Substitutions in a minibinder against a Pseudomonadota histidine kinase

Target, a histidine kinase or possibly one domain of it: MQTIQDIMTRDVQTISPQETVQRAAQLMDELNVGAIPVLDGEQLVGMITDRDITVRSVAAGQNPVTTKVNEVMSIDVRTCTPNQSVDEVLAQMGDVQIRRIPVLDEASKVIGIVSLGDVATKHSADVDRTLDEISTPSEPDRSTQQ

Starting binder, 94 residues: SKQDRVNRVKDRMVALLRAYGFPQKARAVERLLRVVKDMDRETAVRVAKRNFADIARTLRREIDALVGPGNPEYDAQYERALDYMREIIEILEQ

Modelled complex:
């Protein structure tokens, strides 16, 4: 059984709630992501997305240089734990249509992040490896071939 | 105080959400009210309304996934949660 801690990215790039919408957009561009976790100190307080910026800030005519992330961000953040199975979290991500999910420890500290790309790449490779094992002579006793 | 009144309604809403199996929504409510606490009134109301709308939409979806649409007990609890959201907004507007 593959768990979230097995596939998560541990170097999580984050932004402060007091930083600007412009800085959030710059980070999205630099990191090539559409969503960034918002941390106040070590505590997760939200997620800022490119959709949040477009719909909540640009559409309202706000100035990205002065508008703070905490005014624009999504506060209803779906999270997961390192112990959860990858299949469980994949289902959760599909259900709420999110592409990046923060991983929290028992103290609610952000210890990682998982993207759909990570799940598709790393989980599919493990499945393929398992299928290769099942599809080779190892399903019949492979020791007889040596 | 205003903050005390917000906190009392928040505590009831959080207790409701936890009791019916939605602890992540309860945490989202707690997080929201902590975030808006230091904002000016106009900003706090705008941010709270927007995020309560998000919480309500996703809570509706989670309830329907758990027990199916049209469950009378869960529909009633959903309406209670919406009433708490409205009450909080009314307090913040004062």
């Amino acid at each position: 059984m593959q768990t979230i801690q097995d596939i998560m990215t541990r170097d999580v790039q984050t932004i402060s709630p007091q930083e600007t919408v412009q800085r959030a957009a710059q980070l999205m561009d630099e990191l090539n992501v559409g969503a960034i976790p918002v941390l106040d100190g070590e505590q997760l307080v939200g997620m800022i997305t490119d959709r949040d910026i477009t719909v909540r800030s640009v559409a309202a005519g706000q100035n990205p240089v002065t508008t703070k992330v905490n005014e624009v961000m999504s506060i209803d953040v779906r999270t997961c734990t390192p112990n959860q199975s990858v299949d469980e979290v994949l289902a959760q991500m599909g259900d709420v249509q999110i592409r990046r999910i923060p991983v929290l420890d028992e103290a609610s500290k952000v210890i990682g992040i998982v993207s759909l790309g990570d799940v598709a790449t790393k989980h599919s490779a493990d499945v393929d490896r398992t299928l290769d094992e099942i599809s080779t002579p190892s399903e019949p006793d492979r020791s007889t071939q040596q | 105080s205003k903050q005390d009144r917000v906190n009392r309604v928040k505590d009831r809403m959080v207790a409701l959400l936890r009791a019916y199996g939605f602890p992540q929504k309860a945490r989202a409510v707690e997080r929201l009210l902590r975030v808006v606490k230091d904002m000016d009134r106009e900003t706090a109301v705008r941010v709270a309304k927007r995020n309560f709308a998000d919480i309500a939409r996703t809570l509706r979806r989670e309830i329907d996934a758990l027990v199916g649409p049209g469950n009378p007990e869960y529909d009633a609890q959903y309406e209670r949660a919406l009433d708490y959201m409205r009450e909080i907004i009314e307090i913040l507007e004062q």

Helices 2 and 3 of the binder lie against a target loop running from Met73 to Thr79. Binder Leu32 and Val35 meet the hydrophobic side chain of target Ile75, while binder Arg31 and Asn51 hydrogen-bond to its backbone. Around this center, the target presents the charged side chains of Arg56, Glu71, Asp76 and Arg78. Nothing here is measured: all structures and effects on binding are computed.

1. The first candidate is L32F, in helix 2 of the starting design, where Leu32 rests against target Ile75. In silico, the variant's affinity declines. Phe32 still reaches Ile75, but binder Arg31 and Val35 no longer press against that residue, and Asn51 loses its hydrogen bond to it. Although some contacts form elsewhere, the larger ring may crowd its neighbors. The start remains the working design.

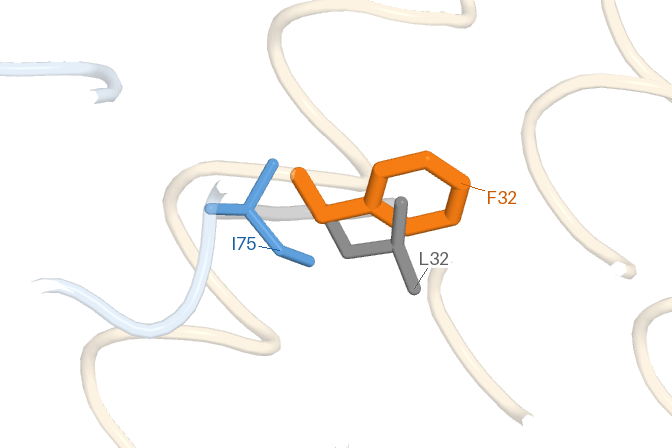
L32F beside target Ile75, with the old side chain gray, the new one orange and the target blue. Only one of the repeated predictions is pictured each time, with dashes for its possible hydrogen bonds; the text follows the consensus of the predictions, so the two can differ.

2. R50Q replaces a helix 3 arginine that lies against target Arg56, bringing positive charges close together. Introduced into the working design, it produces a predicted gain in binding. Gln50 keeps the contact with Arg56 and hydrogen-bonds to the backbone of target Glu71. Relief of charge repulsion is the likely reason, since glutamine is long and polar but neutral. R50Q is carried forward.

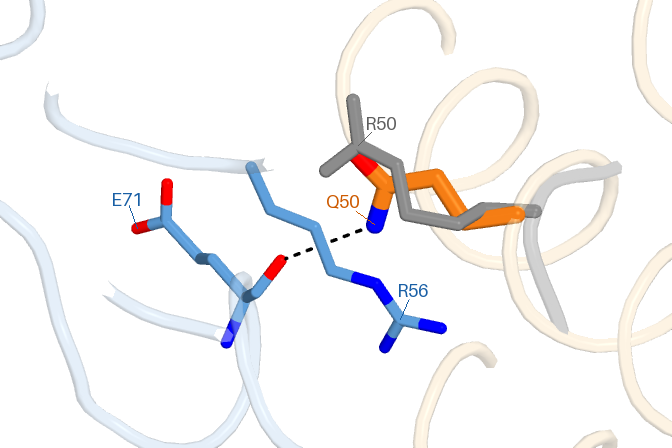
R50Q with target Arg56 and Glu71.

3. R31K alters a helix 2 arginine that hydrogen-bonds to the backbones of target Leu44 and Ile75 and leans on Val45 and Ile75. The modelled association is about as strong as in the working design. Lys31 retains only the bond to Leu44, while binder Met39 gains contact with target Glu71 and binder Gln24 loses a hydrogen bond to target Arg78. A flexible donor that reaches Leu44 may be enough here. Arg31 stays.

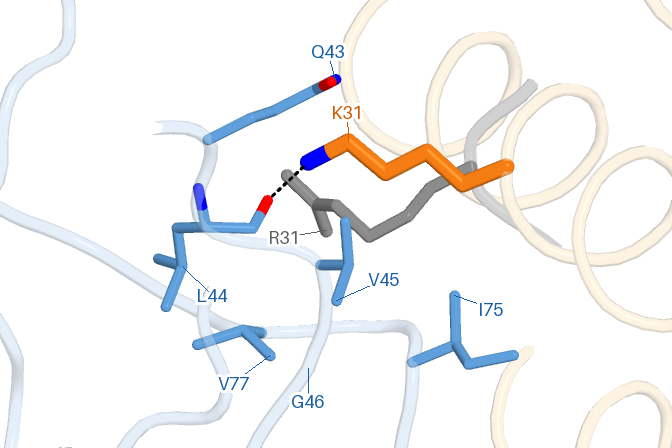
R31K with target Leu44, Val45, Ile75 and their neighbors.

4. A28S and R34Y come together in helix 2. Ala28 sits against target Asp76, and Arg34 only grazes target Gln43. Under these substitutions, the interface is predicted to become stronger. Ser28 adds a hydrogen bond to Asp76, while Tyr34 hydrogen-bonds to target Asp40 and lies against Val45. Binder Gln24 trades its hydrogen bond to target Arg78 for one to the Thr79 backbone. Hydroxyls are good partners for carboxylates, so either substitution could contribute, but neither is tested alone. Both join the working design.

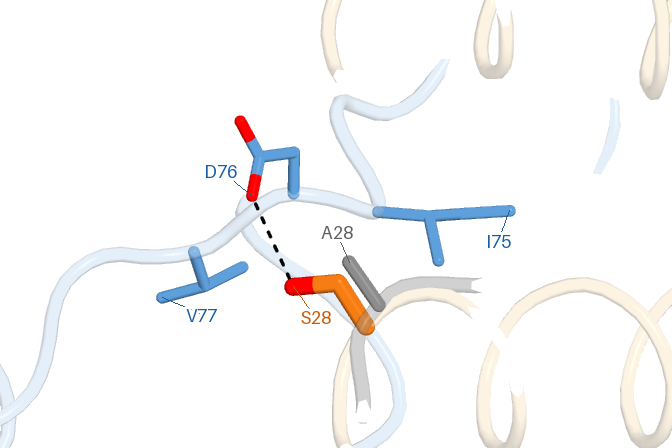
A28S with target Ile75, Asp76 and Val77.

5. V35M lengthens a helix 2 side chain nestled among target Val45, Met73 and Ile75. The resulting candidate is a looser predicted binder than the working design. Met35 keeps Met73 and Ile75 but exchanges Val45 for target Asn70. Hydrogen bonds from binder Gln24, Arg31 and Tyr34 to target Thr79, Leu44 and Asp40, respectively, disappear. Compact valine probably lets the helix sit closer, and it is retained.

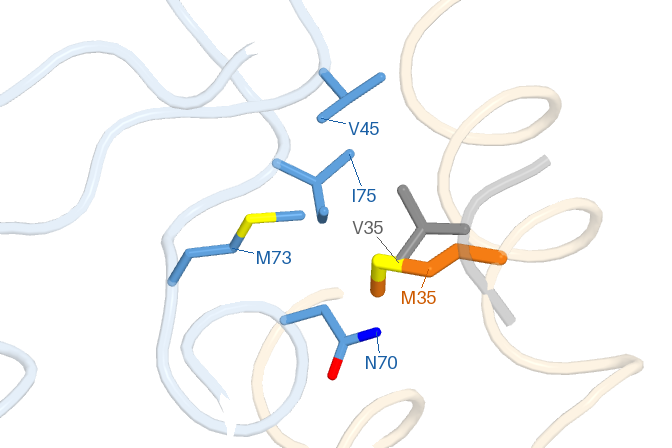
V35M with target Val45, Asn70, Met73 and Ile75.

6. R8A in helix 1 is paired with I89V in helix 4, and neither original residue has a lasting contact with the target. As far as computed binding goes, the pair is roughly neutral. Ala8 and Val89 also stay out of the interface, which probably explains the tolerance. Neither is kept.

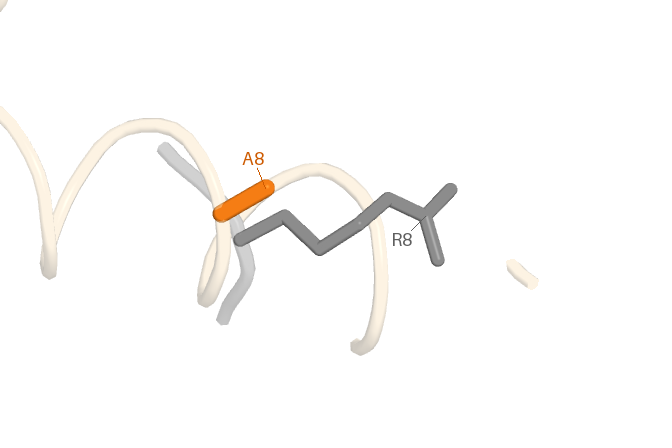
R8A, with no target residue near enough to draw.

7. L32P puts proline in place of the helix 2 leucine that touches target Ile75. Predicted affinity falls far below that of the working design. The variant cannot be placed reliably on the target, so its contacts are unknown. Proline lacks the backbone NH that a helix needs and may distort this central stretch. Leu32 stays.

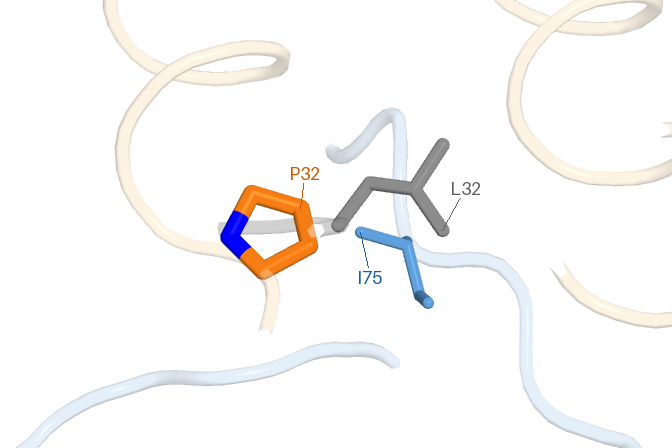
L32P laid onto the earlier design's pose, beside target Ile75.

8. S28D and L32E change the serine that hydrogen-bonds to target Asp76 and the leucine next to target Ile75. Together they produce a large loss in predicted binding, and no dependable arrangement of the complex emerges. Asp28 would plausibly repel Asp76, and Glu32 would set a charge against a hydrophobic side chain, but their effects cannot be separated. The working design is unchanged.

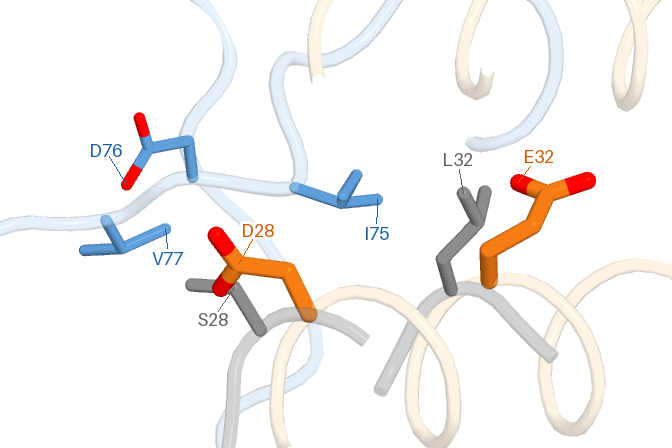
S28D and L32E with target Ile75, Asp76 and Val77.

9. K25M removes the charge from a helix 2 lysine that forms a salt bridge with target Asp76. In this variant, the computed hold on the target is about as strong as before. Met25 hardly reaches Asp76, suggesting that the bridge adds little, perhaps because binder Ser28 and Thr58 already offer that carboxylate partners. Lys25 is retained.

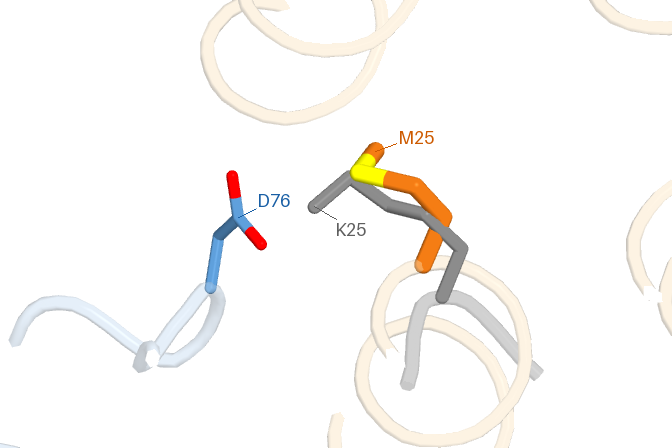
K25M with target Asp76.

10. E62Q swaps acid for amide in helix 3, where Glu62 forms a salt bridge with target Arg78. The interface is expected to become neither appreciably stronger nor weaker. Gln62 only brushes Arg78. The ion pair may repay little more than the cost of drawing its charges away from water. The substitution is set aside.

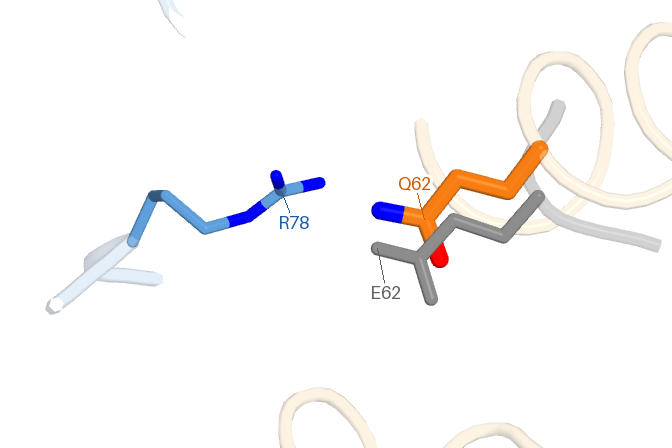
E62Q with target Arg78.

11. R31P replaces the arginine that links the backbones of target Leu44 and Ile75. The resulting binder is modelled as looser than the working design. Pro31 touches only target Val45 and cannot donate a hydrogen bond. Binder Leu32 loses target Ile75, and binder Tyr34 loses its bond to target Asp40. New contacts, including a hydrogen bond from binder Ser28 to the backbone of target Val77, apparently fail to offset the missing donor and likely helix strain. Arg31 stays.

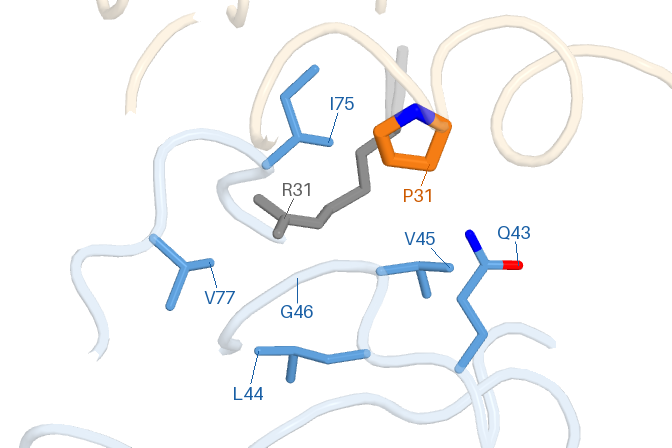
R31P with target Leu44, Val45, Ile75 and Val77 among the residues drawn.

12. L32F again replaces the leucine against target Ile75, now in a binder carrying Ser28, Tyr34 and Gln50. For predicted binding, it is strongly detrimental. Phe32 keeps the contact, but binder Arg31 no longer leans on Ile75, and binder Tyr34 picks up target Gln43. Crowding is plausible, though these small shifts do not explain the size of the loss. The candidate is dropped.

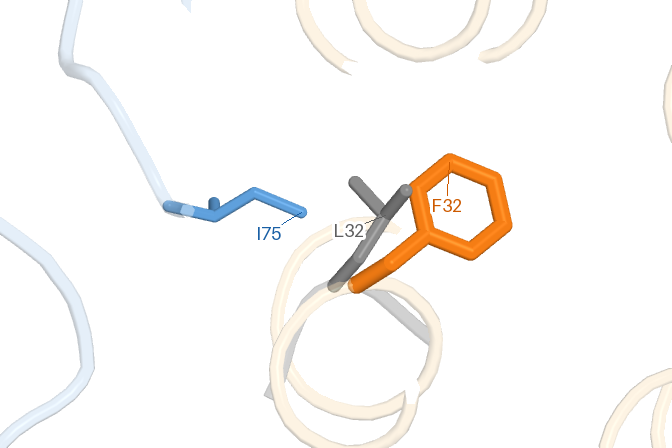
L32F with target Ile75.

13. R31W and R46Y put aromatic residues on both contact helices. Arg31 hydrogen-bonds to the target backbone at Leu44 and Ile75, and Arg46 forms a salt bridge with target Glu71. In silico, affinity declines steeply. Trp31 touches only target Val45, and Tyr46 exchanges the bridge for a hydrogen bond to the backbone of target Arg56. Binder Tyr34 also loses Val45, and binder Gln24 loses its bond to target Thr79. The lost polar contacts probably matter, but neither substitution can be singled out. Both arginines remain.

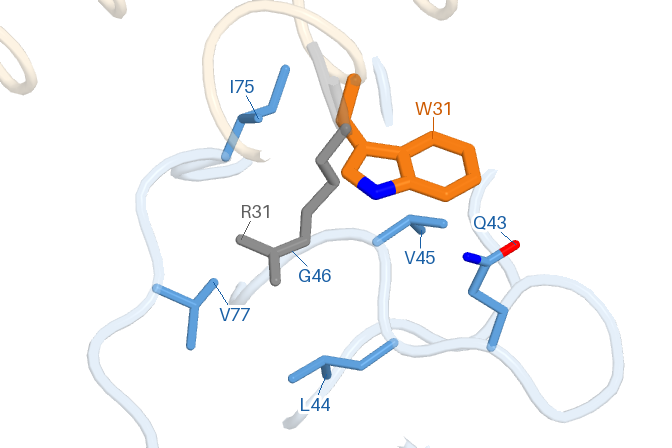
R31W with target Leu44, Val45, Ile75 and nearby residues.

14. L33I changes a helix 2 leucine that makes no persistent contact with the target. Introduced into the working design, it produces a computed gain in binding. Ile33 makes no persistent contact either, so the contacts do not explain the result. An indirect effect on how helix 2 sits within the binder is possible. L33I is carried forward.

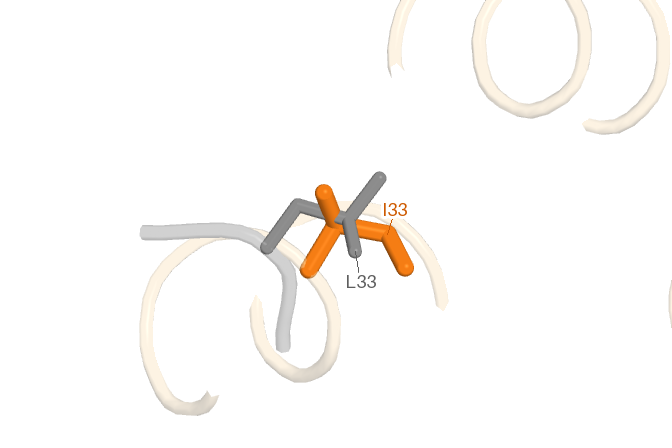
L33I, with no target residue close enough to show.

15. N51Y and I55A both fall in helix 3. Asn51 touches target Ile75 and hydrogen-bonds to its backbone, while Ile55 rests on target Asp76. The variant's modelled association is weaker than that of the working design. Tyr51 contacts Ile75 and Asp76 without the hydrogen bond, and Ala55 scarcely reaches Asp76. Binder Ser28 sits less snugly against Asp76, while binder Tyr34 gains target Gln43. The missing bond, the smaller side chain at 55, or both could be responsible. Neither substitution is kept.

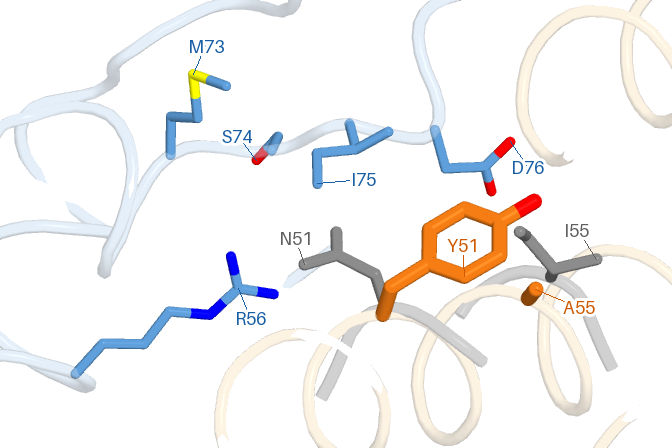
N51Y and I55A with target Arg56, Met73, Ser74, Ile75 and Asp76.

16. L32F is now evaluated next to Ile33, replacing the same leucine beside target Ile75. The interface is predicted to become weaker. Phe32 still touches Ile75 and no other contact changes, so the contacts offer no explanation. Its poorer showing in all three backgrounds suggests that a rigid ring fits here less well than leucine, which stays.

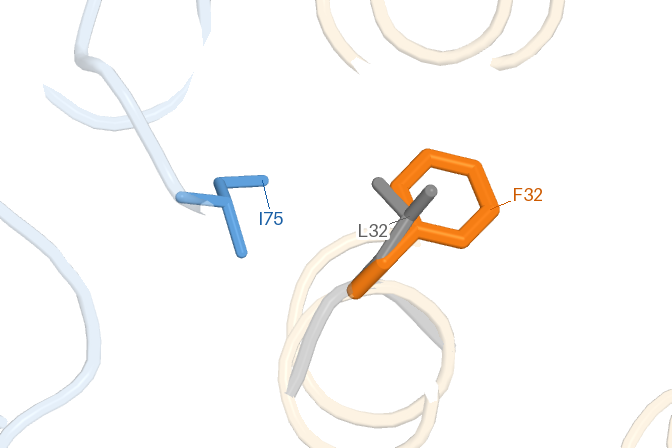
L32F next to target Ile75.

17. R57K exchanges one basic residue for another in helix 3, where Arg57 has no stable target contact. The resulting candidate is predicted to bind about as tightly as the working design. Lys57 likewise finds no stable partner, though binder Tyr34 gains contact with target Gln43. Keeping the charge at an unengaged position probably changes little. Arg57 is retained.

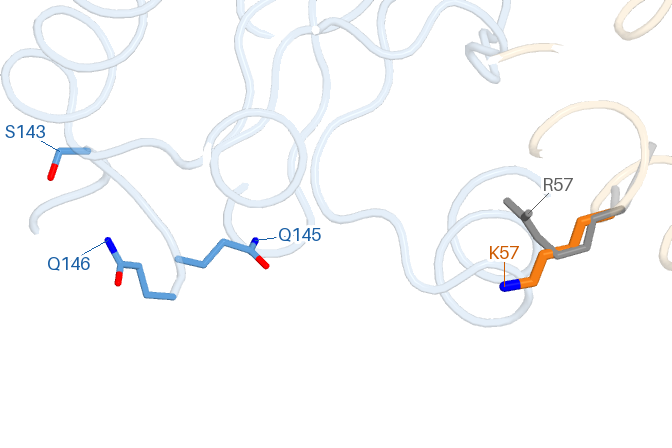
R57K with target Ser143, Gln145 and Gln146.

The best design overall is candidate 14, which carries A28S, L33I, R34Y and R50Q. Its predicted binding is far better than that of the start, and its interface is modelled with confidence.

Final binder: SKQDRVNRVKDRMVALLRAYGFPQKARSVERLIYVVKDMDRETAVRVAKQNFADIARTLRREIDALVGPGNPEYDAQYERALDYMREIIEILEQ

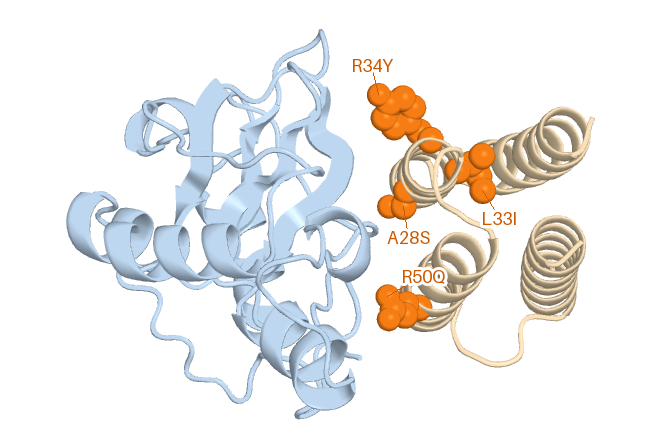
The final complex, with the target pale blue, the binder pale orange and side chains that differ from the start as orange spheres.

The predictions favor a binder that surrounds target Ile75 with moderately sized aliphatic side chains, Leu32 and Val35, and offers hydrogen bonds to the nearby target backbone. Binder position 31 suits a long donor, arginine or lysine, that reaches target Leu44. Binder Asn51 and Ile55, tested only together, are worth keeping against target Ile75 and Asp76.

Around that center, the predictions favor neutral glutamine at binder position 50 opposite target Arg56 and, as a pair, binder Ser28 and Tyr34 facing target Asp76 and Asp40. Isoleucine is preferred at binder position 33 for reasons the contacts leave open. The salt bridge from either binder Lys25 or Glu62 can be given up at little predicted cost. The binder changes to avoid are proline at 31 or 32, phenylalanine at 32, methionine at 35, acids at 28 and 32 together, and aromatics at 31 and 46 together.